The starting design is a 65-residue minibinder with two helices, directed at the putative protein export protein SecD from Mycobacterium.

Target sequence: MSATAIARLTSAILLGALSCGCHTTQHPAAPTPSSATTSTTPSVAPAPRIAPLPVRPVEKSQPTSPDKCPAVDPVAPAPPANVLVTCDLARTTRYTLGPETTRLELTRVDAPKPLTSDFYQVILTMDPASATAWAAFTAAHPHAHIAFVRDDLVLEAPMIENQVTSGQIALTTQTAQAAAQLAQLAGRPA

Starting binder: QSFEEMIKEIKKKIKKLKKLIKFLSSKKKSDEDYKQVFFNLRNRLQEYERFLKEYLKEMKKKEID

The predicted pose of the binder on its target:
């Protein structure tokens, strides 16, 4: 009789219902964080403190591979007065760094911003006193190579071409994953 | 990592850096943010080009011995 035929289709119906969990392309589309923009008025929570950022002179740089990078101990970073031999985050360059010349107080580390599909920038903002000290340092040391260091790793090691008066440092890296790591290390809470 | 792999990787990084520097030059921006990025990228390009020369010299030494 007819009712039996409908019962046999039950399993097929469940299949169809499951594909509806589709809505399928949900979304994918990853829409981003469209909701993230609703907070134009930030909460009053105090901004977290960022650990000061060591700056060391670059005495030497040489090409390397990951197996030639010294081990780092984030719990026991090298003393400020010591020479530090270490690598950058990408482990393509090994540096010999002199003693710390200064530590920069940061007020903000921006989220990574894509410049192209595989290049990112991360902006660090200093407090006013550090911005003044950095402007004086960069004016006094044209063409010096320096490294921004966190946890005994080099975040970037630029040459000073001109005095920096903006109170900001722009770091760059190649992959989205490396950019996220860079921002986390630079913004490490105190 | 063989020298050949390291040379290939550094050449890719050099190519990407040159493309990014060209892109930033074409945006006609002179504000402070782009100046720092541009300087940093040029410095990194110089370092990578020096490293490539060093790798090529090391590879030639291997062939000669």
């Amino acid at each position: 009789m007819s009712a039996t035929a409908i019962a046999r289709l039950t399993s097929a119906i469940l299949l169809g219902a499951l594909s509806c969990g589709c809505h399928t392309t949900q979304h994918p589309a990853a829409p981003t964080p469209s909701s993230a923009t609703t907070s134009t008025t930030p909460s009053v929570a105090p901004a977290p403190r960022i650990a000061p950022l060591p700056v060391r002179p670059v005495e030497k740089s040489q090409p390397t591979s990951p197996d030639k990078c010294p081990a780092v101990d984030p719990v026991a970073p090298a003393p400020p007065a010591n020479v530090l031999v270490t690598c950058d985050l990408a482990r393509t360059t090994r540096y010999t760094l002199g003693p710390e010349t200064t530590r920069l107080e940061l007020t903000r580390v921006d989220a990574p911003k894509p410049l192209t599909s595989d290049f990112y920038q991360v902006i660090l903002t200093m407090d006013p006193a550090s911005a003044t000290a950095w402007a004086a340092f960069t004016a006094a040391h044209p063409h010096a190579h320096i490294a921004f260091v966190r946890d005994d790793l080099v975040l970037e090691a630029p040459m000073i071409e001109n005095q920096v008066t903006s109170g900001q440092i722009a770091l760059t890296t190649q992959t989205a994953q490396a950019a996220a790591q860079l921002a986390q290390l630079a913004g490490r809470p105190a | 990592q063989s020298f050949e792999e390291m040379i290939k990787e550094i050449k890719k990084k050099i190519k990407k850096l040159k493309k990014l520097i060209k892109f930033l030059s074409s945006k006609k921006k002179s504000d402070e943010d782009y100046k720092q990025v541009f300087f940093n990228l040029r410095n990194r390009l110089q370092e990578y080009e020096r490293f490539l020369k060093e790798y090529l010299k090391e590879m030639k030494k291997k062939e000669i011995d």

On the binder's first helix, Lys13 rests against target Thr92, while Lys16, Leu17 and Leu20 gather around target Phe119. The second helix runs from Glu32 and Gln36, which meet target Ser166 and Ala170, past Asn43 on target Met159, to Glu47, Arg50, Phe51 and Tyr55 at the target's Ser61–Pro63 strand. All structures and changes in binding described here come from computation, not measurement. Each variant is compared with the baseline, the best design up to that point, and replacements always refer to the binder.

## Leu17→Asp

Leu17→Asp, in the first helix, is predicted to bind far better and becomes the baseline. Leucine lay against target Phe119, whereas aspartate hydrogen-bonds to target Gln174, which binder Lys16 now also touches. The carboxylate probably suits the neighbouring amide better than a hydrocarbon does.

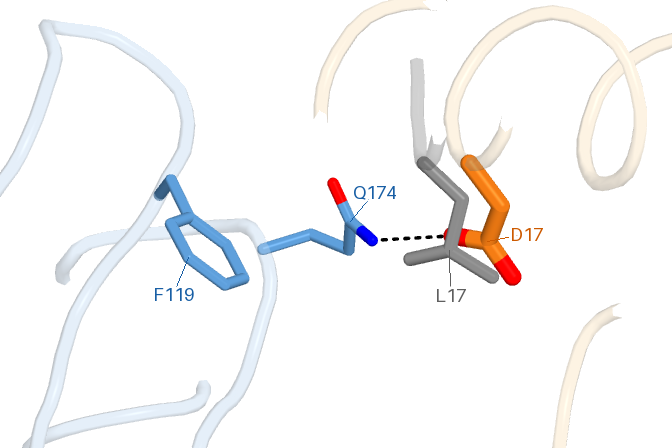
Leu17→Asp beside target Phe119 and Gln174, with the old side chain gray, the new one orange and target residues blue. Dashes in these pictures mark polar contacts in a single prediction; the description keeps to bonds found in a majority of the models.

## Arg50→Leu

With Arg50→Leu, in the second helix, predicted binding is much weaker. Arginine hydrogen-bonds to both the backbone and side chain of target Ser61. Leucine's side chain can do neither, which may be why the variant cannot be placed reliably.

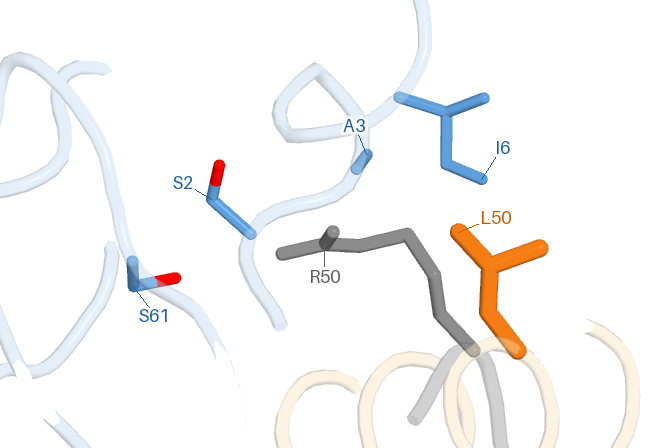
Arg50→Leu with target Ser2, Ala3, Ile6 and Ser61.

## Lys13→Ser

Lys13→Ser brings a large predicted loss. Lysine lies against target Thr92, while serine only grazes target Gln174, and binder Tyr48 loses its packing against Thr92 too. Serine may be too small to fill this part of the interface.

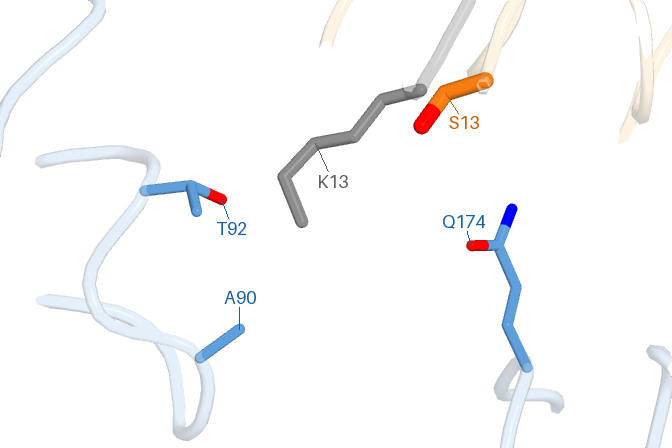
Lys13→Ser near target Ala90, Thr92 and Gln174.

## Phe51→Thr

Phe51→Thr is expected to hurt badly. The phenyl ring covers target Ser61, Gln62, Pro63 and Thr93. Threonine merely brushes target Pro63, Thr64 and Thr92, and the binder shifts, suggesting that the broad ring helps seat the second helix.

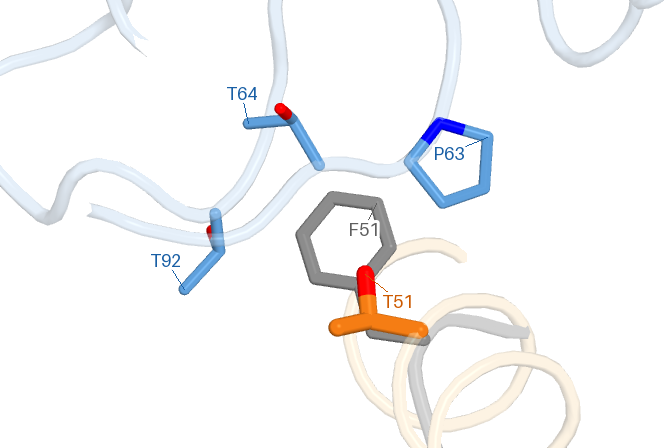
Phe51→Thr near target Pro63, Thr64 and Thr92, with the old binder laid onto the new pose.

## Phe51→Tyr

The Phe51→Tyr variant is far less likely to bind, by the model. It keeps the ring that covered the target's Ser61–Pro63 strand, yet finds no dependable placement. The added hydroxyl may be hard to accommodate in the baseline's arrangement.

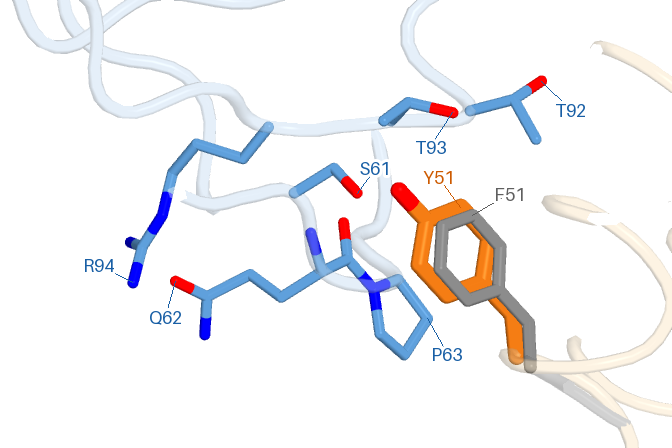
Phe51→Tyr, overlaid on the baseline pose, with target Ser61–Pro63 and Thr92–Arg94.

## Gln36→Arg

Predicted binding is much weaker with Gln36→Arg. Glutamine hydrogen-bonds to the backbone of target Gln168 and Ala170, and the variant's position is uncertain. An amide can both donate and accept hydrogen bonds along a strand, a pairing that the longer, donor-only arginine probably cannot reproduce.

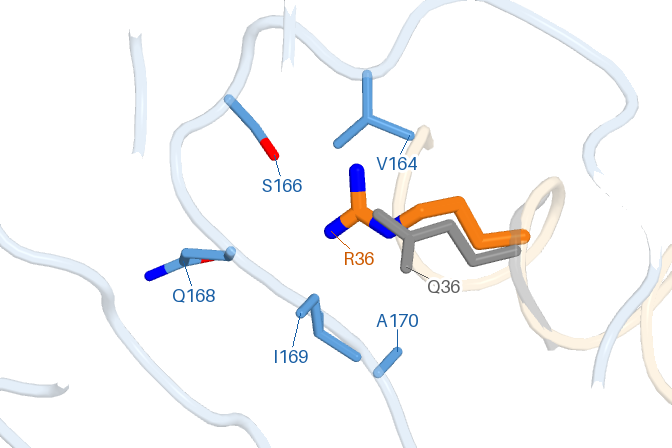
Gln36→Arg, overlaid on the baseline pose, with target Val164, Ser166 and Gln168–Ala170.

## Met6→Val/Glu32→Gln/Phe39→Leu

Together, Met6→Val/Glu32→Gln/Phe39→Leu give a large predicted loss. In the baseline, Met6 and Glu32 skim target Ser65 and Ser166 respectively, and Phe39 leans on target Glu161. The variant has no trustworthy placement, and the loss cannot be assigned to one replacement.

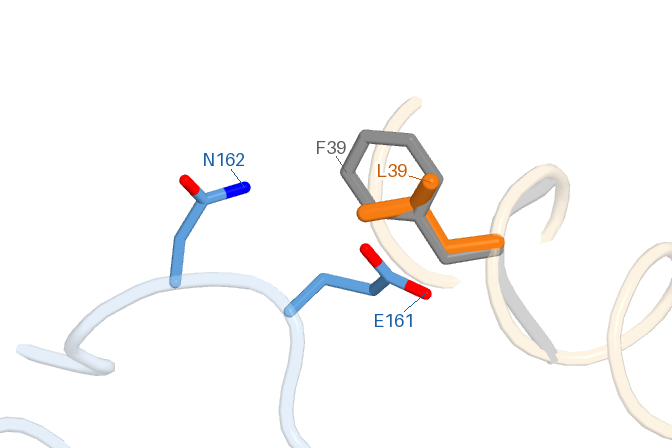
Phe39→Leu, overlaid on the baseline pose, with target Glu161 and Asn162.

## Leu20→Met/Glu32→Leu/Arg44→Ala

Leu20→Met/Glu32→Leu/Arg44→Ala is predicted to bind far worse. Leu20 sat against target Phe119, Glu32 grazed target Ser166, and Arg44 grazed target Thr172 and Gln174. The new contacts are unresolved, and any of the three replacements could be responsible.

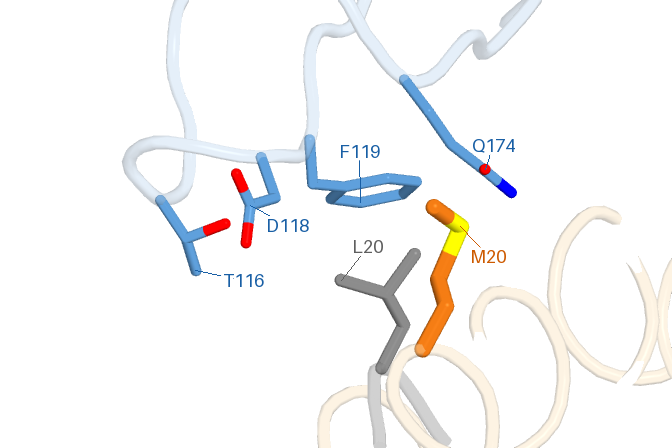
Leu20→Met among target Thr116, Asp118, Phe119 and Gln174.

## Asp17→Val

Asp17→Val is expected to hurt greatly. Valine cannot keep the side-chain hydrogen bond to target Gln174, and the binder's placement becomes uncertain. Both leucine and valine trail aspartate, which suggests a preference for a polar or acidic group here.

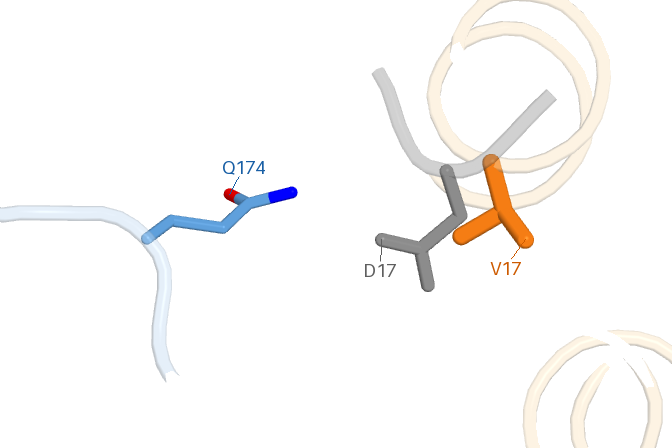
Asp17→Val beside target Gln174.

## Asn43→Phe

Asn43→Phe is a predicted gain and joins Asp17 in the baseline. Asparagine, midway along the second helix, touched only target Met159, while phenylalanine also reaches target His145 and Pro158. Those rings and the methionine plausibly offer a good surface for a large nonpolar side chain.

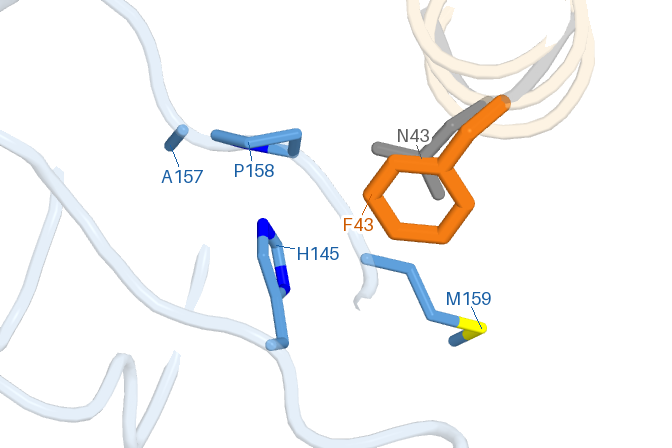
Asn43→Phe with target His145, Ala157, Pro158 and Met159.

## Arg44→Leu

Arg44→Leu makes predicted binding much weaker. Arginine only brushes target Phe119 and Gln174, and the variant has no reliable pose. These faint contacts do not explain so large a loss.

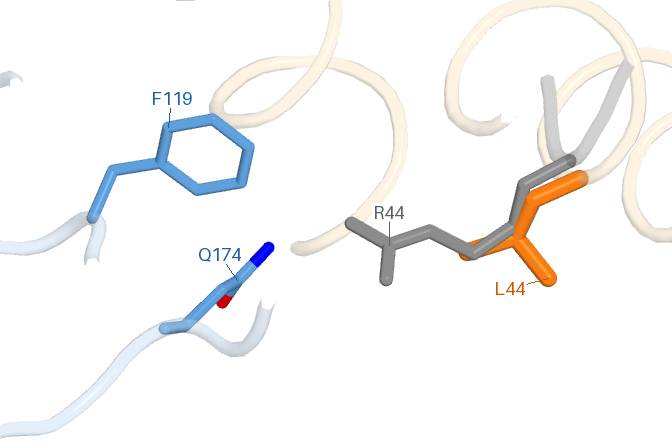
Arg44→Leu, overlaid on the baseline pose, with target Phe119 and Gln174.

## Lys13→Ile/Asp33→Ile/Arg44→Glu

Lys13→Ile/Asp33→Ile/Arg44→Glu is predicted to bind better, and all three replacements are carried forward. Ile13 stays against target Thr92, without lysine's hydrogen bond. Ile33 settles onto target Ile123 and Ala170, which aspartate hardly reached, and Glu44 makes no lasting target contact. Binder Met6 and Ile10 also close in on target Pro63. The nonpolar match at position 33 is a plausible contributor, but no variant isolates it.

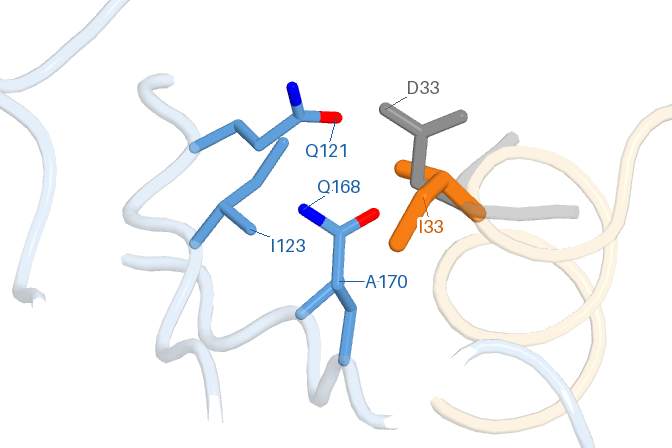
Asp33→Ile with target Gln121, Ile123, Gln168 and Ala170.

## Phe23→Ala/Glu32→Lys/Phe51→Tyr

By the model, Phe23→Ala/Glu32→Lys/Phe51→Tyr is less likely to bind. Alanine gives up most of Phe23's contact with target Leu115 and Thr116, and lysine loses the hydrogen bonds that Glu32 now makes to target Thr165 and Ser166. Tyr51 gains a hydrogen bond to target Ser61, but the binder shifts and its Gln36 and Glu47 lose theirs. The individual effects cannot be separated.

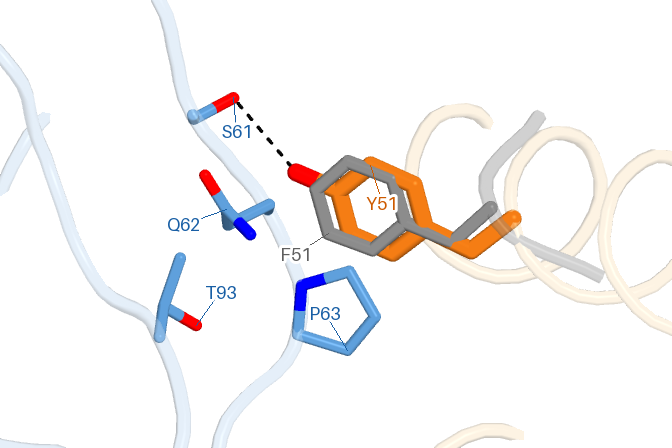
Phe51→Tyr with target Ser61, Gln62, Pro63 and Thr93.

## Glu32→Leu

On its own, Glu32→Leu is a predicted loss. Glutamate lies against target Val164 and hydrogen-bonds to the backbones and side chains of target Thr165 and Ser166, while leucine holds no steady contact. The loop's backbone amides and hydroxyls appear to favor a carboxylate.

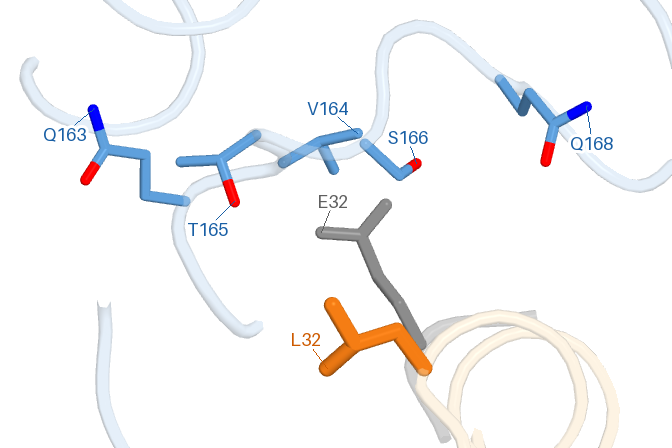
Glu32→Leu beside target Gln163–Ser166 and Gln168.

## Leu20→Ile/Arg42→Lys/Leu56→Glu

Leu20→Ile/Arg42→Lys/Leu56→Glu leaves predicted binding about the same and is not kept. Isoleucine takes over leucine's contact with target Phe119, lysine drops arginine's faint touch on target Glu161, and position 56 has no steady contact either way. Binder Ile13 slips off target Thr92, with no evident net cost.

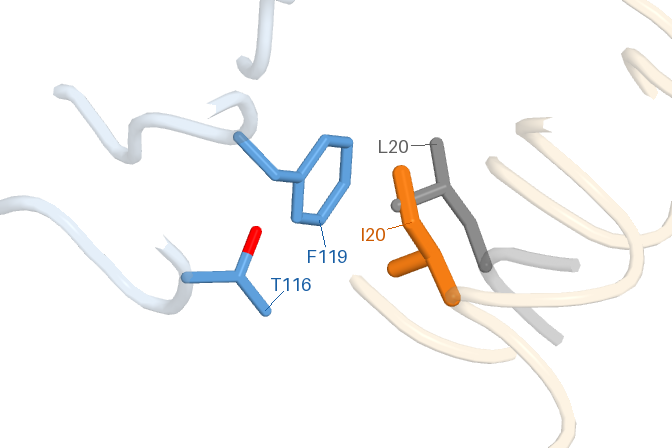
Leu20→Ile with target Thr116 and Phe119.

## Ile10→Val/Phe43→Ile/Arg50→Leu

Ile10→Val/Phe43→Ile/Arg50→Leu is predicted to bind far worse. It shrinks the side chains resting on target Pro63 and on target His145, Pro158 and Met159, and removes a hydrogen-bond donor to target Ser61. No convincing pose emerges. Arg50→Leu was costly alone and may account for much of this.

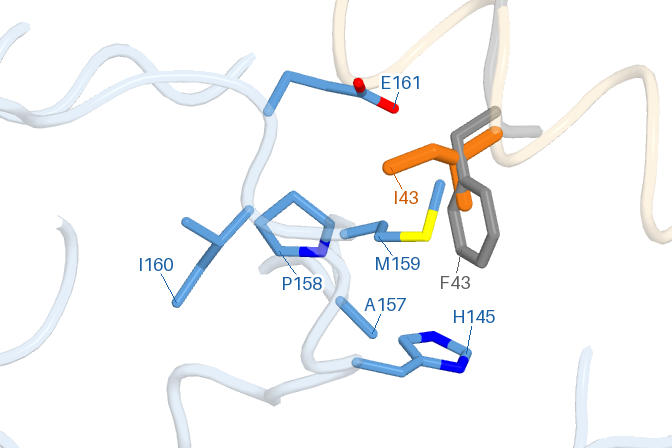
Phe43→Ile, overlaid on the baseline pose, with target His145 and Ala157–Glu161.

## Gln46→Lys

Predicted binding is essentially unchanged by Gln46→Lys, so the baseline stands. Neither side chain keeps a contact with the target, which probably explains why the added charge matters little.

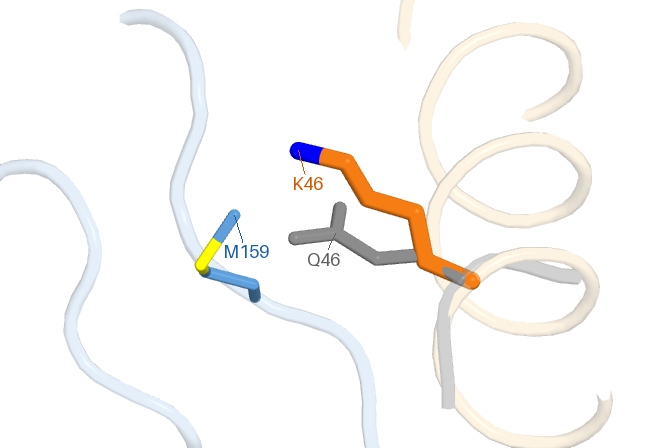
Gln46→Lys near target Met159.

## The resulting design

The best design carries Lys13→Ile/Leu17→Asp/Asp33→Ile/Asn43→Phe/Arg44→Glu. It is predicted to bind far better than the start, with a confidently modelled interface.

Final binder: QSFEEMIKEIKKIIKKDKKLIKFLSSKKKSDEIYKQVFFNLRFELQEYERFLKEYLKEMKKKEID

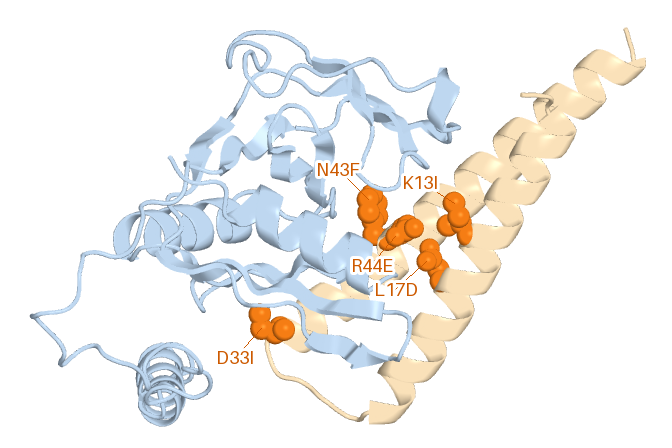
The final complex, with the target pale blue, the binder pale orange and side chains that differ from the start as orange spheres.

## What this target wants

Along the binder's second helix, the predictions favor hydrogen-bonding groups interspersed with nonpolar ones. Glu32 meets the target's Thr165–Ser166 loop, Gln36 the backbone of target Gln168 and Ala170, and Arg50 target Ser61. Phe43 covers target His145, Pro158 and Met159, and Phe51 the target's Ser61–Pro63 strand. Ile33 fits target Ile123 and Ala170, though its support comes only from a combined variant.

On the first helix, they favor something larger than serine at 13, leucine or isoleucine at 20 against target Phe119, and aspartate at 17, although its hydrogen bond to target Gln174 is not among the final contacts.

The predictions argue against the aliphatic residues tried at binder positions 17, 32, 44 and 50, arginine at 36, and threonine or even tyrosine at 51.